The target is a 2'-5' RNA ligase family protein from an unclassified Bradyrhizobium.

Target sequence: MSRFKMPIAVTMHLDAASAASVREIWRVLAESGIDSDRHRLGYAPHITLATYADDVAACLIAQAVRKLAKQWEPAPVKLIALGIFPGTRSVLWIVPTVSRLLLERHAELQAALPGVQPSFHYQPGQWVPHVTISGPLVDPTLGVSKLAPMWQPIEGWLEQIEIVRFRPIQVLESFQLLRHRSK

Starting nanobody, numbered sequentially along the chain: QVQLVESGGGLVQAGGSLRLSCAASGFTDSNYIMGWYRQAPGKEREFVAAIYSGDGSTYYADSVKGRFTISRDNAKNTVYLQMNSLKPEDTAVYYCAVALLHPADPTEEPDYWGQGTQVTVSS

A model of the two together, with the target as the first chain:
């Protein structure tokens, strides 16, 4: 079936150890028969900074992100809870602490693309930072029951930024964030 | 049980107008995108227009831009497609579709589809 839009996303990626911890959660949901969406998606654990409609020129987004990636360094992140986005279909996610730096990066991306409107949930005041752990679920209670006893906070780093389309995954640009000597 | 009910299709002469309606029920999500696809005989279904429930942003296929207008009645969960300056190539079955949006999902795939309503534009 055709899609309404194939959005372009700007994503920040977890360090390898933190990503492995999130992938273990994906594996547990898949092997328990609860949900295999993230386990099979083929894209690494991340926090999405924004999505844009497909009619936004990808090169414009790439130019903005490339400049920001040269300025940004790896950022600490703390993943502290399990969350539910409820609705007719629910999505399970991991709750990060919402640091000043995380909010600043979201705002800097917006400022770097003047006149370019992100999708609704990524507009200022609407954004809930998250690491997704399930696809859409009619009933999230089995997932919560499985994950809650094993939950432990994850402390790590956001150290890479990508521009990507989903389903299928198409990474358009990828940038490693580097610590700067003379910053 | 999500339901989408289209109405307003019919036969119209080229240059004429039609207004399609889609009434949605069975979901309480406040954030969604609703819109229209169409499928002509022997062709793949193609995107026509969509509107976000939140900020009312609209999107159009190039083939209909300037001729079609999508709008929404928040109180009724109803979406309208005003089709002006109709051409024979607009002849198709028009499907209403909705994607229920979550903050966690960057993909805006339609979750539910209507039964379709026929639009026939005669020359």

Every structure and outcome here is a computed prediction, with no affinity measured.

## Position 107

Q: What does serine in place of Thr107, in the binder's CDR3, do?

A: The modelled interaction stays about the same. Neither design docks reliably, so there are no contacts to compare. The starting nanobody remains the template, the best design so far.

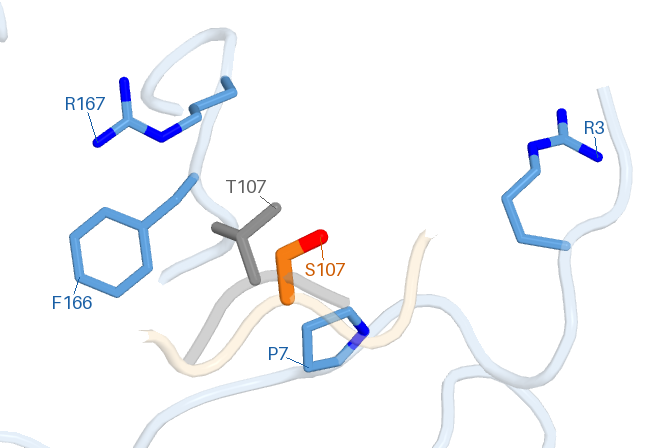
Serine in place of Thr107 near target Arg3, Pro7, Phe166 and Arg167, with the old side chain gray, the new one orange and target residues blue. Only one of the repeated predictions is pictured each time, with dashes for its possible hydrogen bonds; the text follows the consensus of the predictions, so the two can differ.

## Positions 102 and 106

Q: What comes of threonine in place of His102 and aspartate in place of Pro106, both in CDR3?

A: The modelled interaction gets stronger, and this mutant becomes the template. A credible pose emerges, with Thr102 resting against the target's Phe85 and hydrogen bonding through its backbone to His121. Asp106 lies against target Phe166 and forms salt bridges with Arg38 and Arg167, natural partners for a carboxylate. Neither substitution is tested alone, so the credit cannot be divided.

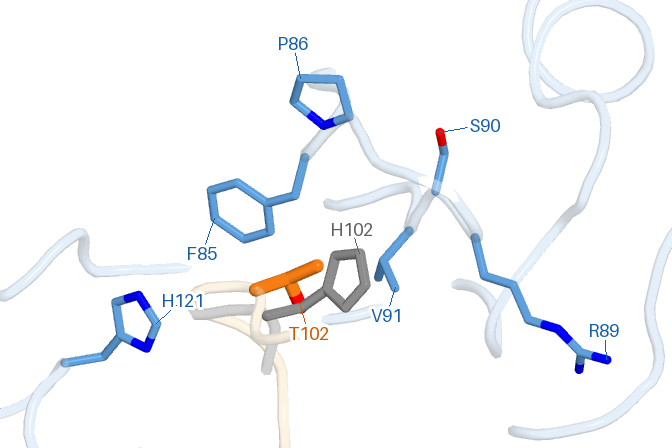
Threonine in place of His102, with target residues including Phe85, Val91 and His121.

## Positions 103 and 108

Q: How does CDR3 take tyrosine in place of Pro103 plus leucine in place of Glu108?

A: The pair weakens the modelled interaction. In the template, Pro103 nestles against the target's Phe85, His121 and Val128, with a backbone hydrogen bond to Tyr122, while Glu108 only grazes Ser119 and Phe120. The mutant has no reliable pose. Losing the well-seated proline is the likelier cause, though this pair cannot establish that.

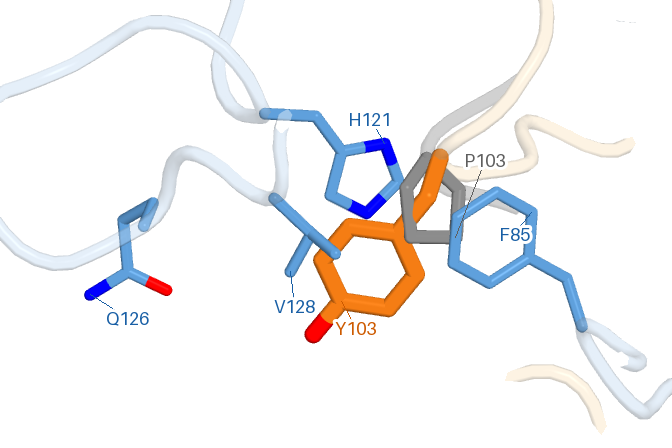
Tyrosine in place of Pro103, with target Phe85, His121, Gln126 and Val128.

## Position 103

Q: And valine in place of Pro103, on its own?

A: The modelled interaction gets weaker, and the pose again becomes uncertain. Valine is nonpolar and close to proline in size, yet does not stand in for it against target Phe85, His121 and Val128. Proline's ring also restrains the backbone, which may hold CDR3 in a shape that fits.

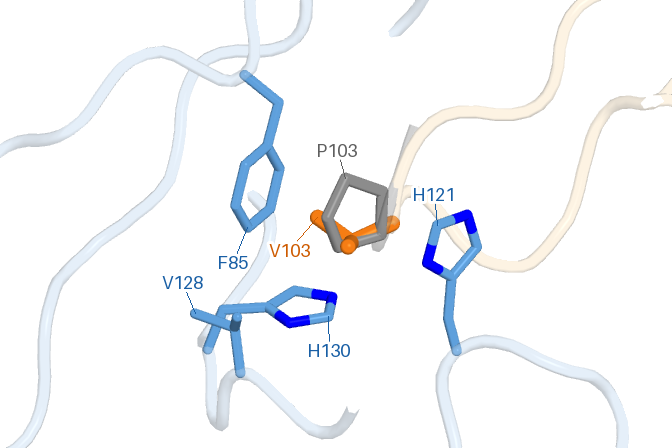
Valine in place of Pro103, with target Phe85, His121, Val128 and His130.

## Position 107

Q: What does serine in place of Thr107 do in the current template?

A: It leaves the modelled interaction much as it was. Thr107 touches the target's Pro7, whereas serine, a methyl group smaller, keeps no consistent contact. That touch seems to matter little, and the template keeps threonine.

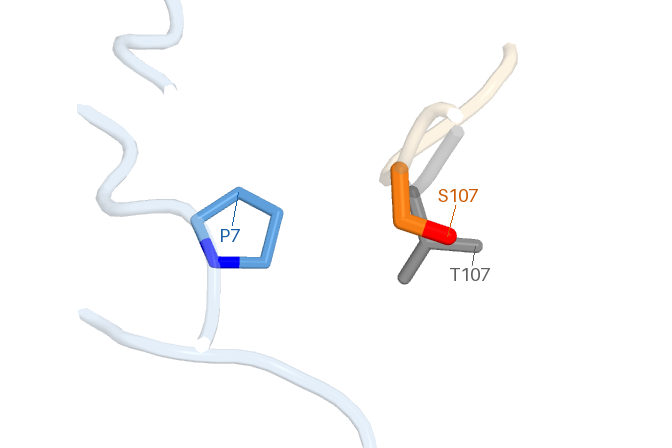
Serine in place of Thr107, with target Pro7.

## Position 109

Q: What follows from serine in place of Glu109 in CDR3?

A: The modelled interaction hardly changes, so the template stands. Glutamate brushes the target's Phe4 and Lys5, and serine just Phe4, suggesting that the charge contributes little in this pose. Elsewhere, binder Asn31 meets target Phe120, while binder Asp29 leaves target Thr88.

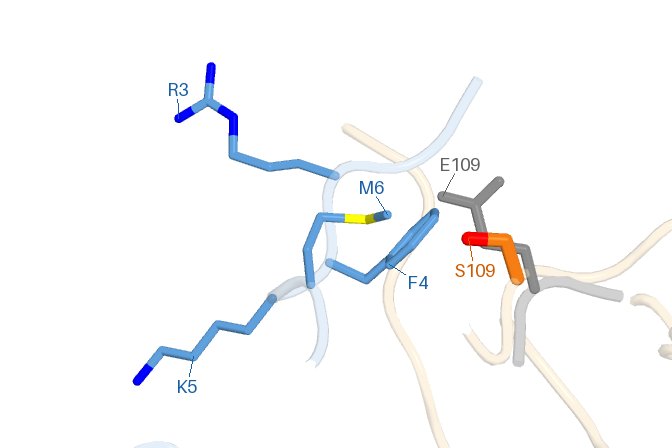
Serine in place of Glu109, with target Arg3, Phe4, Lys5 and Met6.

## Position 103

Q: How does serine in place of Pro103 fare?

A: The modelled interaction gets much weaker, with no dependable pose. Small, polar serine offers neither proline's rigidity nor its nonpolar surface for target Phe85 and Val128. Together with the valine result, this suggests that the site needs the ring itself, and Pro103 stays.

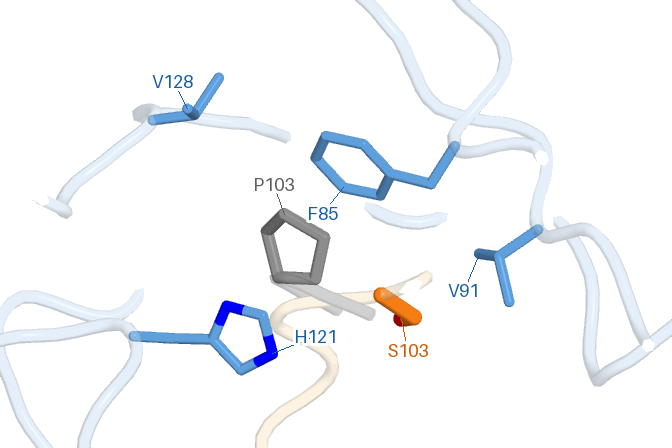
Serine in place of Pro103, with target Phe85, Val91, His121 and Val128.

## Position 107

Q: What about proline in place of Thr107?

A: The modelled interaction holds roughly level, and the template is kept. Position 107 loses touch with target Pro7 and the binder shifts, parting Thr102 from target Phe85 and breaking Asp106's salt bridges to Arg38 and Arg167. The contacts do not explain why these losses cost so little.

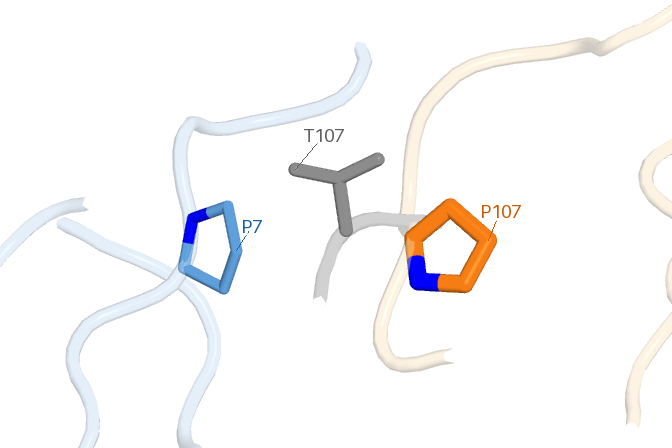
Proline in place of Thr107, with target Pro7.

## Position 59

Q: What is the effect of alanine in place of Tyr59 in CDR2?

A: There is little change in the modelled interaction, and Tyr59 stays. Its ring only skims the target's Gln123, so alanine, which makes no lasting contact, gives up little. Binder Ile33 and Asp111 gain contact with target Phe4 and Arg89 respectively, perhaps offsetting Leu101's loss of His121 and Thr102's loss of Phe85.

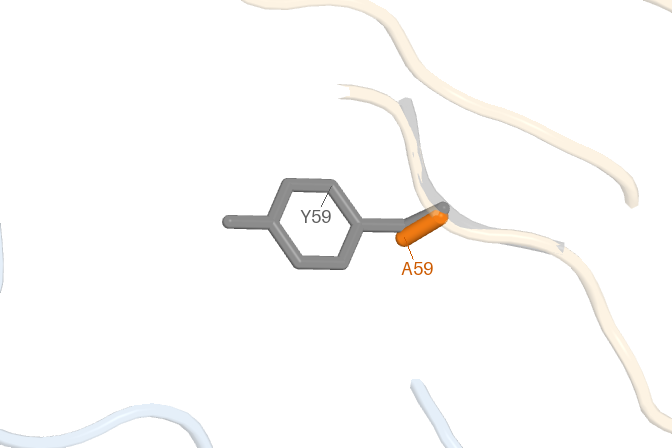
Alanine in place of Tyr59, with the old binder laid onto the new pose and no target residue near enough to draw.

## Position 108

Q: What happens with tyrosine in place of Glu108?

A: This strengthens the modelled interaction, and the mutant becomes the template. Where glutamate only grazed target Ser119 and Phe120, tyrosine lies against Phe4 and Pro7 and hydrogen bonds to Ser119. An aromatic ring probably suits that nonpolar patch better than a charge does. The pose shifts too, bringing binder Ile33 onto target Phe4 and Thr107 onto Arg167, while Leu101 leaves His121.

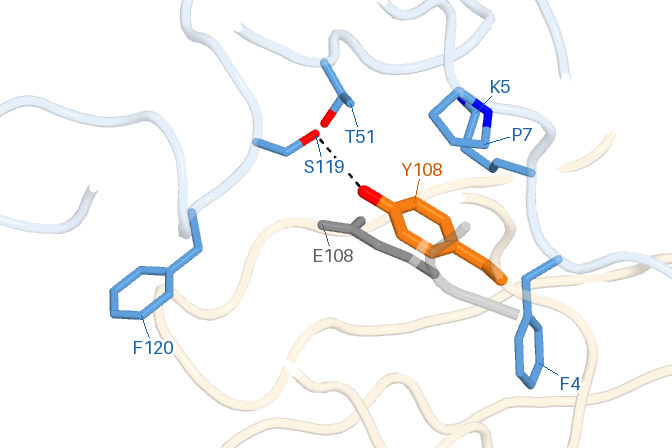
Tyrosine in place of Glu108, with target residues including Phe4, Pro7, Ser119 and Phe120.

## Position 50

Q: How does glutamine in place of Ala50, in CDR2, turn out?

A: The modelled interaction gets much stronger, making this the new template. Alanine touches only the target's Phe4. Glutamine keeps that contact, reaches Lys5 and hydrogen bonds to its backbone, so its length and amide plausibly secure the target's N-terminal loop.

Elsewhere, binder Asn31 gains a hydrogen bond to target His121 and Ala104 meets His130. Against that, binder Asp29 loses its hydrogen bonds to target Thr88, Tyr52 loses its packing with Phe120, and Asp106 nears the similarly charged Asp37.

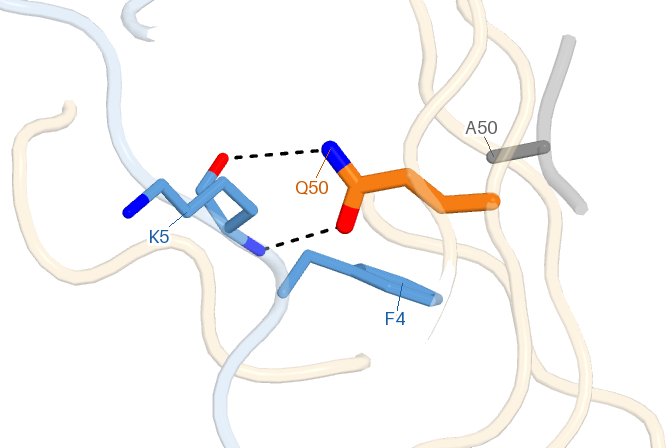
Glutamine in place of Ala50, with target Phe4 and Lys5.

## Position 33

Q: What does tyrosine in place of Ile33, in CDR1, bring?

A: A much weaker modelled interaction results, so Ile33 stays. Isoleucine sits against the target's Phe4, but tyrosine finds no stable contact, perhaps because it is too bulky there. The binder shifts, with Asn31 losing its hydrogen bond to target His121 and framework Tyr37 losing its hold on Ser2 and Arg3. New contacts with target Thr88 and Ser119 evidently fail to compensate.

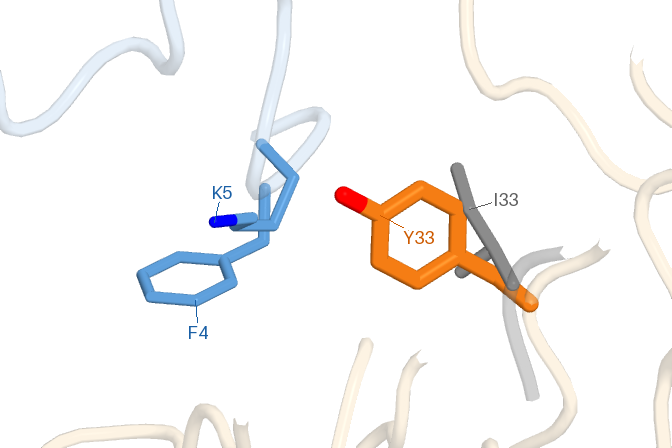
Tyrosine in place of Ile33, with target Phe4 and Lys5.

## Positions 106 and 108

Q: What if the starting residues return, with proline in place of Asp106 and glutamate in place of Tyr108?

A: The modelled interaction weakens sharply, and the template is unchanged. Pro106 touches target Thr51 and Phe166 but cannot make aspartate's salt bridges to Arg38 and Arg167. Glu108 hydrogen bonds to target Ser119, giving up tyrosine's contact with Phe4, Met6 and Pro7 and its backbone pairing with Phe4. As the pose moves, binder Phe47 leaves target Phe4 and Gln50 loses its bond to Lys5. Either substitution, or both, could be responsible.

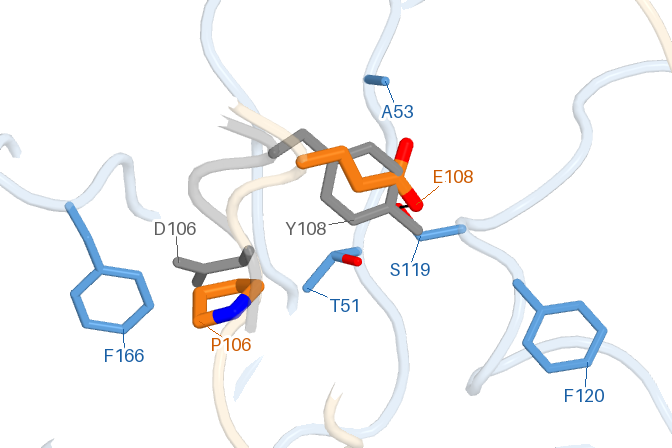
Proline in place of Asp106 and glutamate in place of Tyr108, with the old binder laid onto the new pose and target residues including Thr51, Ser119 and Phe166.

## Position 29

Q: What is the result of serine in place of Asp29 in CDR1?

A: The modelled interaction gets stronger, and the substitution joins the template. Neither residue keeps a consistent contact with the target, although binder Tyr52 now meets target Ser119. The effect may be indirect, as the contacts give no clear explanation.

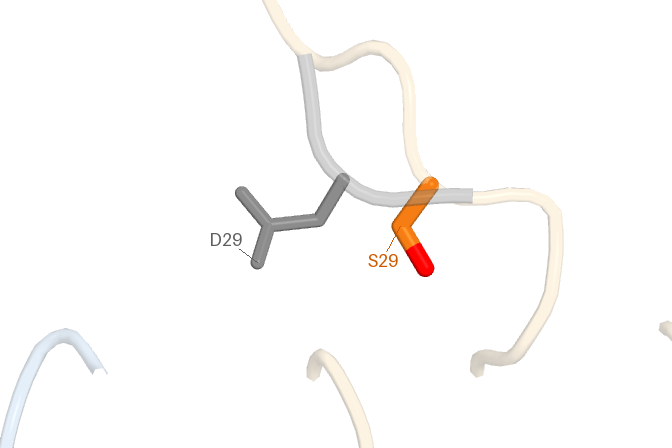
Serine in place of Asp29, with no target residue near enough to draw.

## Positions 33 and 101

Q: What comes of leucine in place of Ile33 with glycine in place of Leu101, in CDR3?

A: Together they make the modelled interaction much weaker, and neither is kept. Leu33 still touches the target's Phe4, while Gly101 loses leucine's faint contact with His121. Binder Glu109 gains contact with target Arg3, but Asn31 loses its bond to His121, and Tyr52 and Ser57 leave Ala53. Glycine may loosen CDR3, or leucine's different branching may fit less well; the pair cannot tell us which.

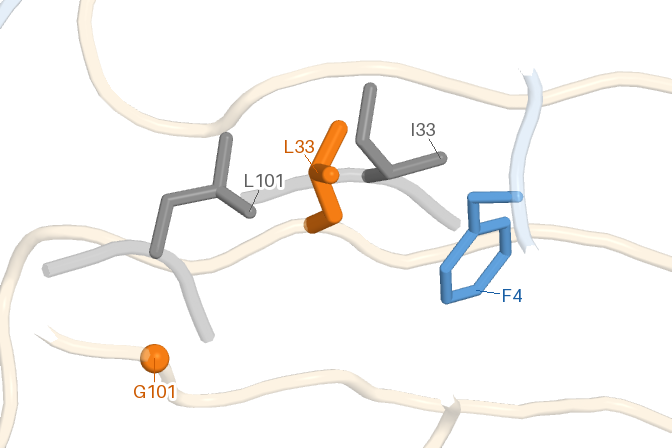
Leucine in place of Ile33 and glycine in place of Leu101, with target Phe4.

## What the predictions favor

The best design overall carries Ser29, Gln50, Thr102, Asp106 and Tyr108. Its pose is predicted with confidence, and its modelled interaction is much stronger than the starting nanobody's.

Final sequence: QVQLVESGGGLVQAGGSLRLSCAASGFTSSNYIMGWYRQAPGKEREFVAQIYSGDGSTYYADSVKGRFTISRDNAKNTVYLQMNSLKPEDTAVYYCAVALLTPADDTYEPDYWGQGTQVTVSS

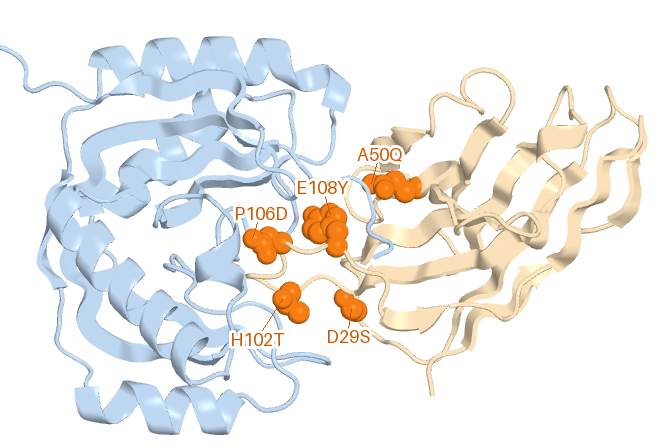
The final complex, with the target pale blue, the binder pale orange and side chains that differ from the start as orange spheres.

The predictions favor a binder that wraps the target's N-terminal loop. Target Phe4 is surrounded by binder Ile33, Tyr37, Phe47, Gln50, Ala99, Tyr108 and Pro110. The preferred side chains are a compact nonpolar one at 33, an amide that reaches the Lys5 backbone at 50, and an aromatic ring at 108.

Near target Phe85 and His121, the models favor proline at 103, supported by nonpolar Ala104 and a hydrogen bond from Asn31. Aspartate at 106 suits target Arg38 and Arg167, although its individual contribution is untested. Binder Glu109 and Asp111 pair with target Arg3 and Arg89 in the final pose, and serine does better than aspartate at 29.

The substitutions tried at 59, 107 and 109 make little difference in earlier templates. The predictions argue against replacing Pro103, putting tyrosine at 33, reverting 106 and 108 together, or combining Leu33 with Gly101.